The target was a molybdopterin oxidoreductase from Chloroflexota, possibly a single domain of it.

Target sequence: MAAEKKHFVCVVCPIGCEIDVVYDGSEIISMEGNKCEKSEEFVRQELIGPMRILTTTVRIQGSRLPVIPVRTDKSVPKRLFPRMMKQLRRIKLQAPVNMLDVVARDVLHTGANIIATRTMLRE

Starting minibinder sequence: MEEAKKKFKEELKKVGDEELAEIGLEMFKEMMKDPTWTEEEMEGMAKILVEQMIEVAKERRKKRG

The two are predicted to dock like this:
Amino acid sequence: MAAEKKHFVCVVCPIGCEIDVVYDGSEIISMEGNKCEKSEEFVRQELIGPMRILTTTVRIQGSRLPVIPVRTDKSVPKRLFPRMMKQLRRIKLQAPVNMLDVVARDVLHTGANIIATRTMLRE
Amino acid sequence: MEEAKKKFKEELKKVGDEELAEIGLEMFKEMMKDPTWTEEEMEGMAKILVEQMIEVAKERRKKRG
């Protein structure tokens, strides 16, 4: 359960509704304070933002190098990058790891997997 | 294209570990395959990558000693 809470001021209508949202990644779990049907779409757009491929490292043991480069196998919301990198820093792989091996699945419920971009041999 | 690669390679010298700097360069080249990055975004991620490699290099030096 990695749900987060965020407060928005909706700019869709002149009322300026204050909306409290509980969400997980780009998925809205609950919403409170919205006054019109357009506010849900506004919140979704604010949550989604730019989509990018994340490139980072994951720790590995049993190899000459202590980290292996990895990336997401599809674009994910850029605003999730700090959380993804923080979660991935907890992982410690065991060599060998082959290029394109999946090192983590469905990170932050985005449907994206983390794959190795390099083969790391056992030392 | 090549200018950005040269600039990033210069920043990677701060890592102080040639093997880790090569990893950073490989990661940057992989990131450049995604054409949707703006130049500003690319620079921001480049800083993060360099910081990661510096930290790893420090940890590696401690284990060698």
């Amino acid at each position: 359960m990695a749900a987060e809470k965020k407060h928005f001021v909706c700019v869709v209508c002149p009322i300026g509704c204050e909306i409290d949202v509980v969400y997980d990644g780009s998925e809205i779990i609950s919403m409170e304070g919205n006054k019109c049907e357009k506010s849900e779409e506004f919140v979704r757009q604010e949550l989604i933002g730019p989509m990018r491929i994340l490139t980072t490292t994951v720790r590995i043991q049993g190899s000459r190098l202590p980290v292996i480069p990895v990336r997401t196998d599809k674009s994910v919301p850029k605003r999730l990058f700090p959380r993804m990198m923080k979660q991935l820093r907890r992982i410690k792989l065991q060599a060998p790891v082959n290029m394109l091996d999946v090192v983590a699945r469905d990170v932050l419920h985005t449907g994206a997997n983390i794959i190795a971009t390099r083969t790391m041999l056992r030392e | 294209m090549e200018e950005a690669k040269k600039k990033f390679k210069e920043e990677l010298k701060k890592v102080g570990d040639e093997e880790l700097a090569e990893i950073g360069l490989e990661m940057f080249k992989e990131m450049m395959k995604d054409p949707t990055w703006t130049e500003e975004e690319m620079e921001g991620m480049a800083k993060i990558l360099v910081e990661q490699m510096i930290e790893v290099a420090k940890e590696r030096r401690k284990k060698r000693g």

Every structure and outcome here was computed, so each is a forecast of binding and not a measurement.

The first design, M27I+M31I, scored level with the starting binder, which remained the running best. In the binder's second helix, isoleucine 27 covered the same target residues as methionine had: T55, T56, T57 and P69. Position 31 only grazed the target's T55 with either side chain.

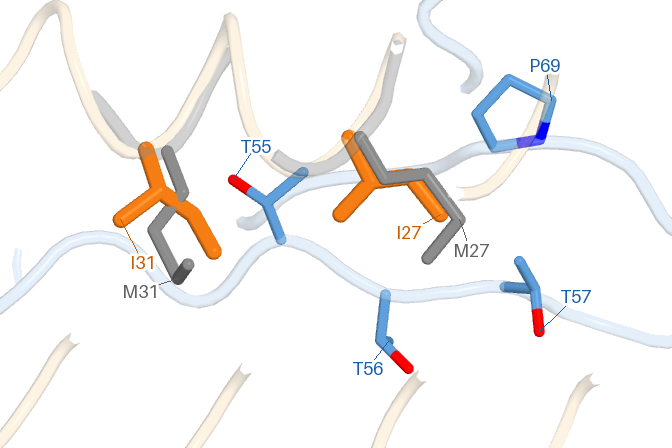
M27I+M31I beside target T55, T56, T57 and P69, with the old binder laid onto the new pose, old side chains in gray, new ones in orange and target residues in blue. Each close-up shows one of several predicted models, with close polar atoms joined by dashes; the text goes by what most predictions agree on, which may be fewer bonds.

A4P+D34Q+W37M+Q52E was predicted to improve binding and became the running best. In the binder's third helix, Q52 had hardly reached the target, whereas E52 hydrogen-bonded to target T56 and T57, including the T57 backbone. A carboxylate is a good acceptor for threonine hydroxyls and backbone amides. In the binder's loop, Q34 kept aspartate's bond to the target's I53 backbone and added packing against target R52 and I53. M37 gave up most of tryptophan's contacts, and P4 lay away from the interface. The new hydrogen bonds were a plausible source of the gain, though no substitution was tested alone.

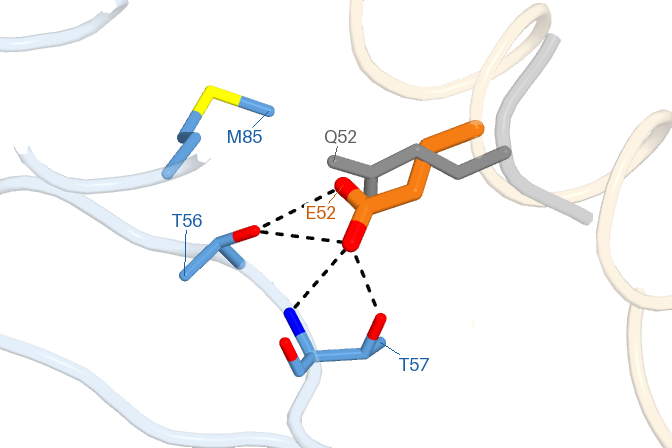
Q52E with target T56, T57 and M85.

E30A+I48M+E52R+K63Q underperformed the running best in silico. Arginine at binder position 52 kept a bond to target T57 but lost T56, and brought positive charge near the target's R59 and R89. A30 gave up a salt bridge to target R71, M48 still met target M85, and Q63 withdrew from target K92. Repulsion and lost polar contacts probably outweighed any relief from removing the lysine.

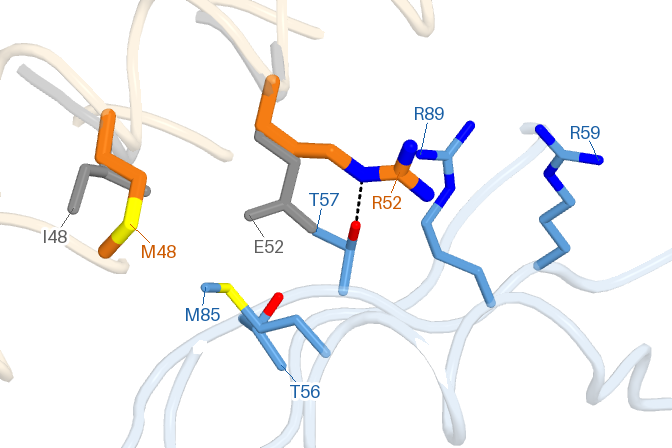
E52R+I48M with target T56, T57, R59, M85 and R89.

T36G+M37W+M45W+L49I was computed to be unfavorable. In the binder's third helix, W45 traded methionine's contact with target K78 for L54, F81 and M85. W37 regained the target's R52 and F81, the G36 backbone bonded to that arginine, and I49 made no lasting contact. However, binder E52 lost target T56 and binder M27 lost P69, suggesting that the added bulk disturbed the central contacts.

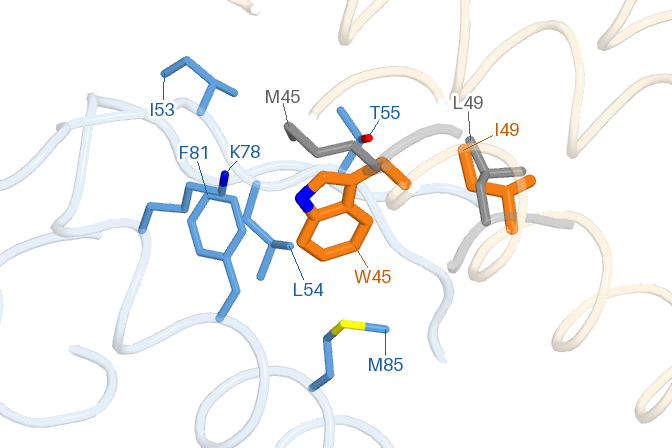
M45W+L49I with target I53, L54, T55, K78, F81 and M85.

V56I+R60S, both in the binder's third helix, scored far below the running best. I56 reached the target's P66 as well as V67, while S60 all but lost arginine's packing against P66. Binder I48 also left target M85, and binder E52 lost its bond to T56. Although R60 had been near the target's like-charged R64, its long side chain may have helped to seat the helix.

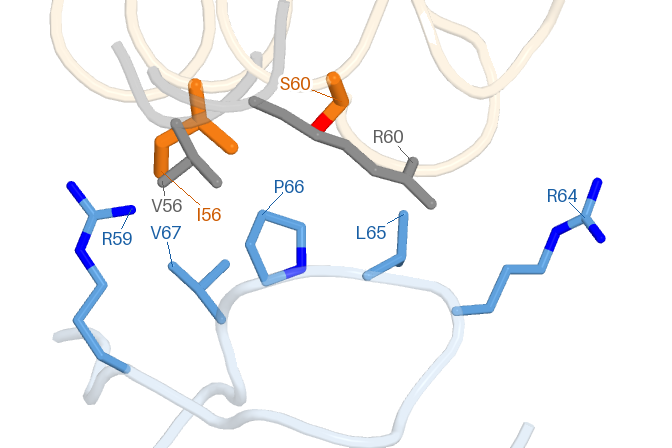
V56I+R60S with target R59, R64, L65, P66 and V67.

Q34M+M45Y was predicted to impair binding severely. Binder M34 touched target I53 and R71 but lacked the amide that had bonded to the I53 backbone. Y45 added target F81 to its contact with K78, while binder E52 lost its bonds to T56 and the T57 backbone. The new packing seemed a poor exchange for those hydrogen bonds.

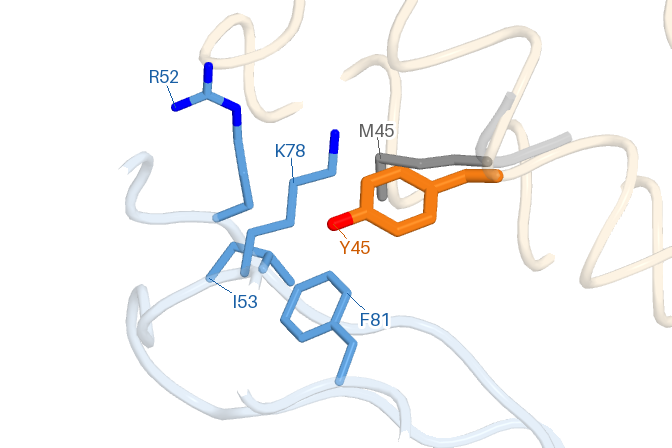
M45Y with target R52, I53, K78 and F81.

With M45K+E52P, the design fell far below the running best, and no reliable complex was predicted. Proline could not supply glutamate's bonds to target T56 and T57, and tends to break helices. Lysine put a positive charge where methionine had met the target's K78. Either could have been responsible.

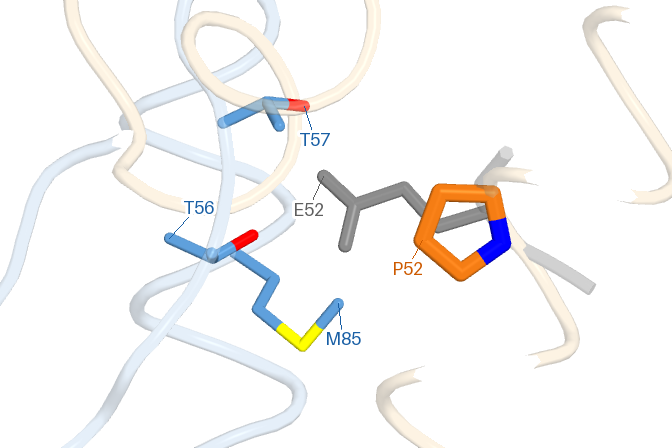
E52P with target T56, T57 and M85, the variant laid onto the earlier design's pose.

M27Q+E55W underperformed by a wide margin in silico. Binder Q27 formed hydrogen bonds with target T55, T56 and V70, but lost methionine's packing against T57. In the third helix, W55 lay against target R59 and R89 in place of a salt bridge to R89, which binder E52 took over. Burying a polar amide and removing an acid from a basic patch may both have been costly.

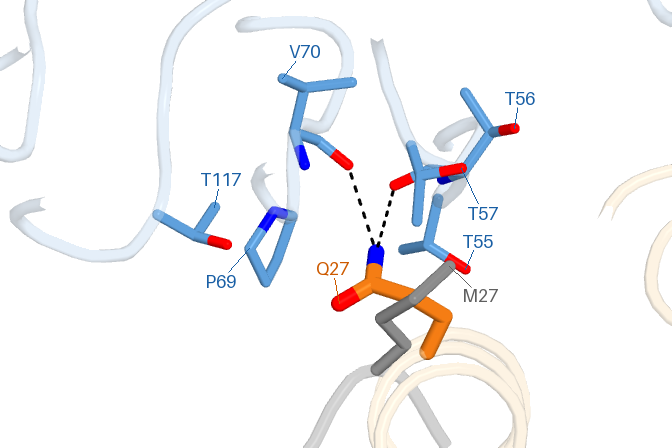
M27Q with target T55, T56, T57, P69, V70 and T117.

I23L+M53L outperformed the running best in silico and replaced it. In the binder's second helix, L23 kept target P69 but dropped isoleucine's contacts with L65 and R118. Binder L53, like the methionine before it, only brushed target T57. The contacts did not explain the gain, although leucine suits a helix better than isoleucine does.

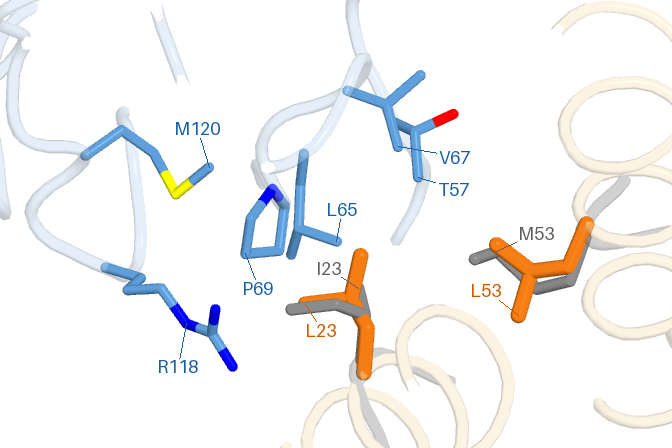
I23L+M53L with target T57, L65, V67, P69, R118 and M120.

P35G+M45W made no appreciable difference to predicted binding and was not kept. The binder's loop position 35 stayed clear of the target. M45 by now only skimmed target I53 and F81, whereas W45 hydrogen-bonded to the target's T55 backbone. That bond may have been offset by binder Q34 losing its bond to I53 and binder E52 its bond to T56.

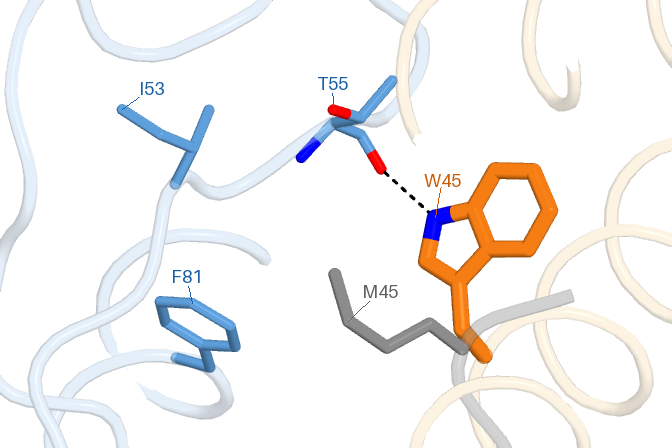
M45W with target I53, T55 and F81.

Q34D+T36D+L53F+K63R was computed to be strongly unfavorable. Binder D34 lost glutamine's bond to the target's I53 backbone, D36 leaned on target R52 without a salt bridge, and R63 made no lasting contact. Binder F53 pressed against target T57 and V67, while its neighbor E52 lost its hydrogen bonds to T56 and T57. The ring may have crowded the glutamate out.

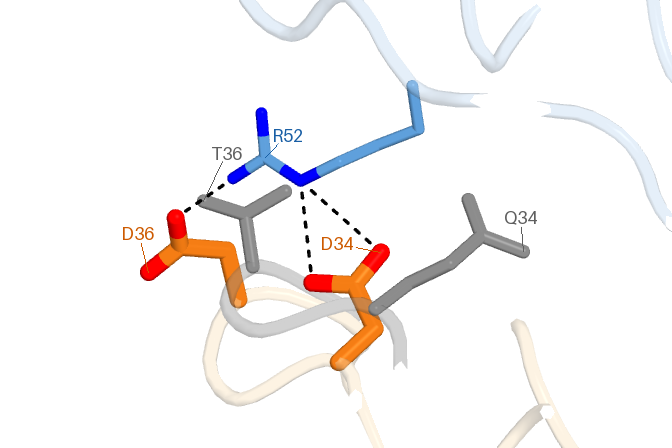
Q34D+T36D with target R52, the old binder laid onto the new pose.

E19Q+E26L+Q34I+E41S scored far below the running best, and the binder shifted on the target. Its three glutamates had formed salt bridges: E19 with target R64, E26 with R118, and E41 with R52 and K78. The neutral replacements kept only some packing and a hydrogen bond from S41 to target R52, while I34 lost the bond to the target's I53 backbone. Stripping acids from opposite so basic a surface was the likely cost.

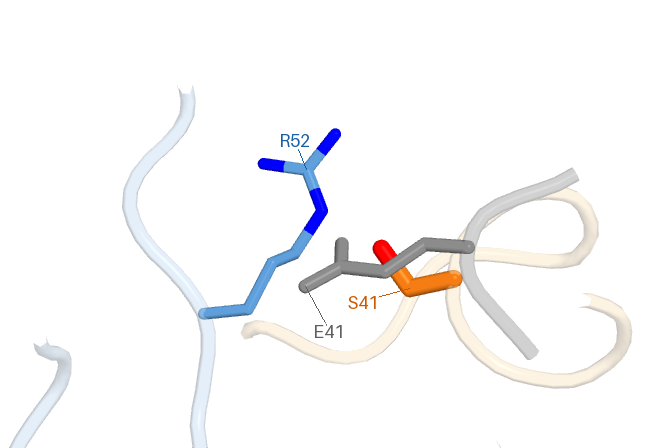
E41S with target R52, the old binder laid onto the new pose.

A large loss of binding was predicted for E19Y+M27E+T36D+E41D, which also moved the binder. Y19 gave up the salt bridge to target R64. E27 lost methionine's packing across target T55 to T57 and P69, leaving a backbone bond to T55. The shorter D41 paired only with target K78, and D36 took over target R52. Binder E52 also lost its hydrogen bonds. Acids apparently suited the basic rim better than the uncharged center.

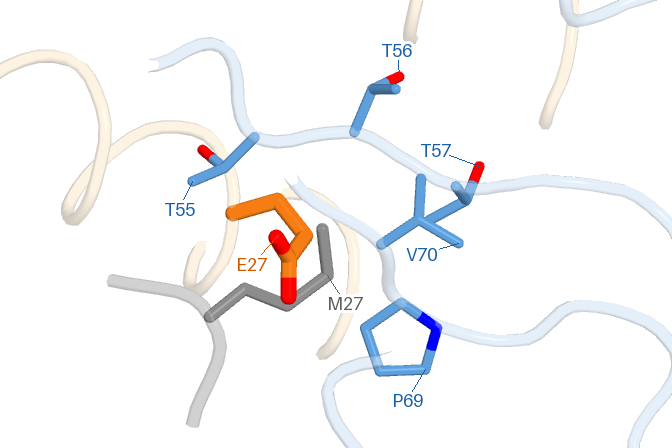
M27E with target T55, T56, T57, P69 and V70.

M31I+Q34F+E41K+E52A greatly underperformed in silico, yielding no dependable pose. F34 and A52 removed the side chains that had bonded to target I53, T56 and T57, and K41 reversed a charge facing the target's R52 and K78. These seemed likelier causes than M31I, which had been tolerated earlier.

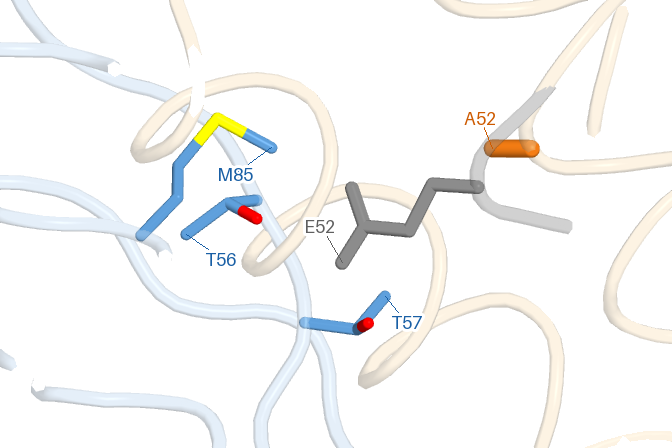
E52A with target T56, T57 and M85, the variant laid onto the earlier design's pose.

E30D+M45W scored about even with the running best, which stood. Binder E30 had only a marginal contact with target R71, so the shorter D30 had little to lose. W45 again bonded to the target's T55 backbone, and binder Q34 again lost its bond to I53, perhaps cancelling the benefit.

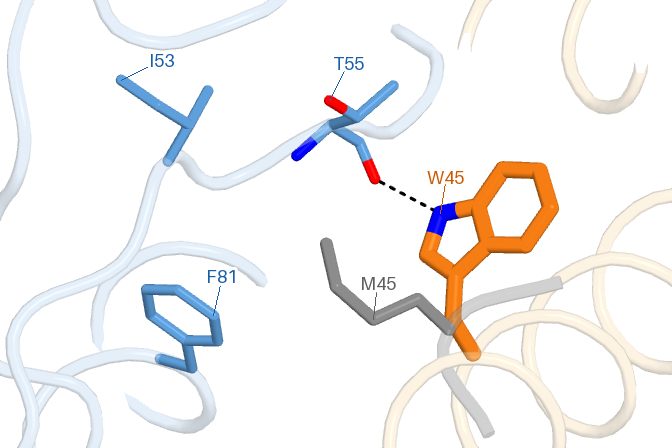
M45W with target I53, T55 and F81.

P4I+M27A+Q34D+V56A was predicted to impair binding, with a shift in pose. Binder A27 no longer reached target T57 or P69, and A56 left V67 for target R59 and P66. D34 exchanged its bond to target I53 for a salt bridge with target R52, which binder E41 lost. Position 4 remained out of contact. The alanines were probably too small to hold the original fit.

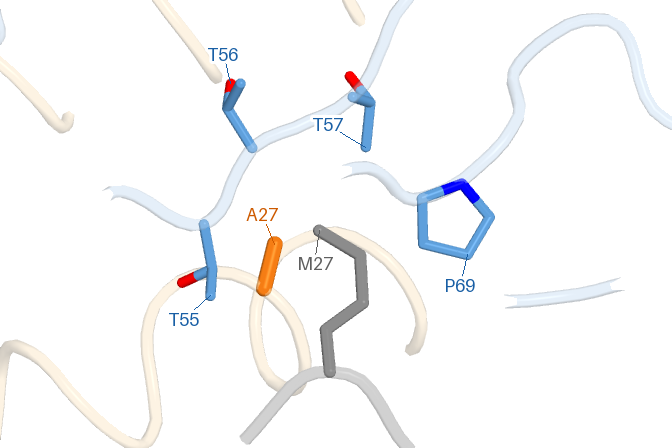
M27A with target T55, T56, T57 and P69.

For E26Y+M31P+E52D+E59F, the outcome was computed to be highly unfavorable, and no credible complex emerged. Y26 and F59 removed acids that had paired with the target's R118, R59 and R89, and P31 put proline in the binder's second helix. D52 kept its charge but may have been too short to reach target T56 and T57. The individual effects could not be separated.

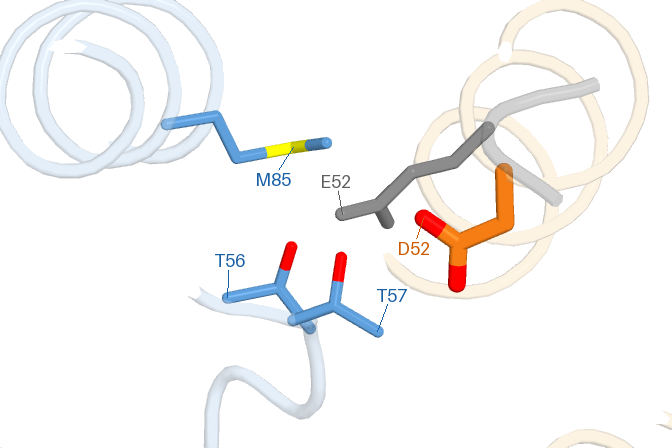
E52D with target T56, T57 and M85, the variant laid onto the earlier design's pose.

M45W+A46G neither outperformed nor underperformed in silico, and was set aside. Binder W45 rested against target T55 and bonded to its backbone, binder Q34 also bonded to that threonine, and G46 made no contact. Binder E52 lost its bonds to T56 and the T57 backbone, so the new contacts may simply have substituted for old ones.

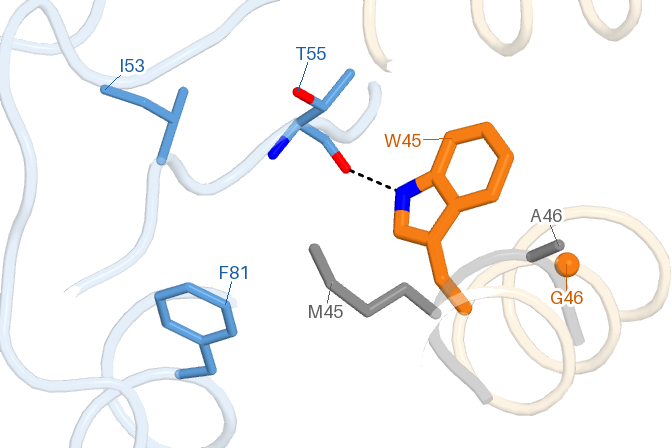
M45W+A46G with target I53, T55 and F81.

R60K+K63Y scored below the running best. Binder R60 had hydrogen-bonded to the backbone of target R64 and lain against P66, and lysine did neither. Y63 removed a charge near target K92 but gained no contact, and binder E52 lost its bond to the T57 backbone. As with R60S, the result suggested that arginine's reach and guanidinium group mattered here.

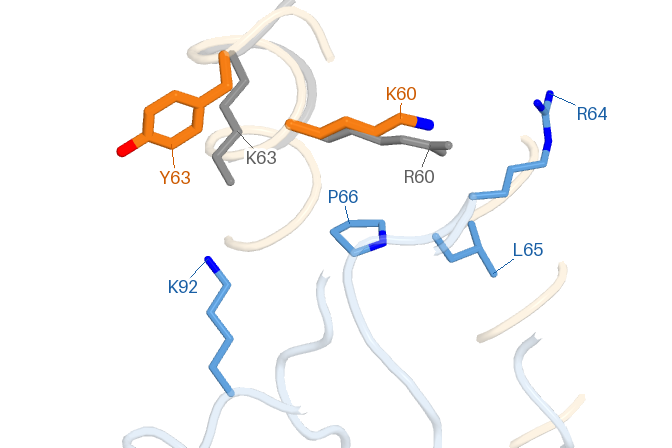
R60K+K63Y with target R64, L65, P66 and K92.

The best design overall carried A4P+I23L+D34Q+W37M+Q52E+M53L. It scored far above the starting binder, with a confidently predicted interface.

Final sequence: MEEPKKKFKEELKKVGDEELAELGLEMFKEMMKQPTMTEEEMEGMAKILVEELIEVAKERRKKRG

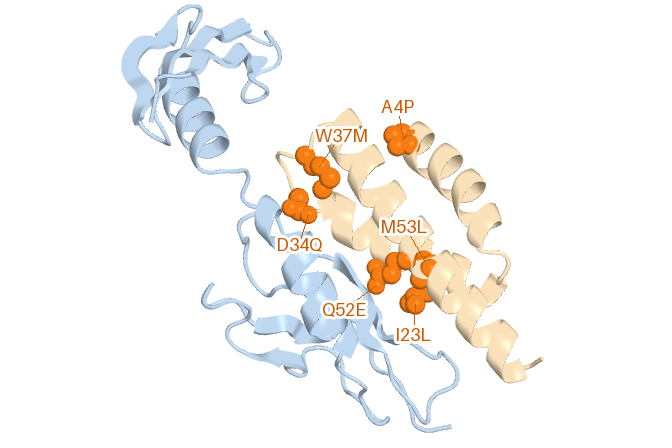
The whole final complex, with the target in pale blue, the binder in pale orange and side chains that differ from the start as orange spheres.

For this target, the predictions favored a nonpolar center held by hydrogen bonds and ringed with acids. The center called for methionine or isoleucine at binder position 27, over target T55 to T57 and P69, supported by L23 on P69, I48 on M85 and V56 on V67. The hydrogen bonds came from binder E52 to target T56 and T57, Q34 to the target's I53 backbone, and R60 to its R64 backbone. Around the rim, the favored designs kept glutamates at binder positions 19, 26, 41, 55 and 59, facing the target's arginines and K78.

The predictions disfavored designs that neutralized or reversed those acids, made position 27 small or polar, or replaced Q34, E52 or R60, though these substitutions always came with others. Aromatic bulk at binder positions 45 and 53 added contacts but brought no predicted gain.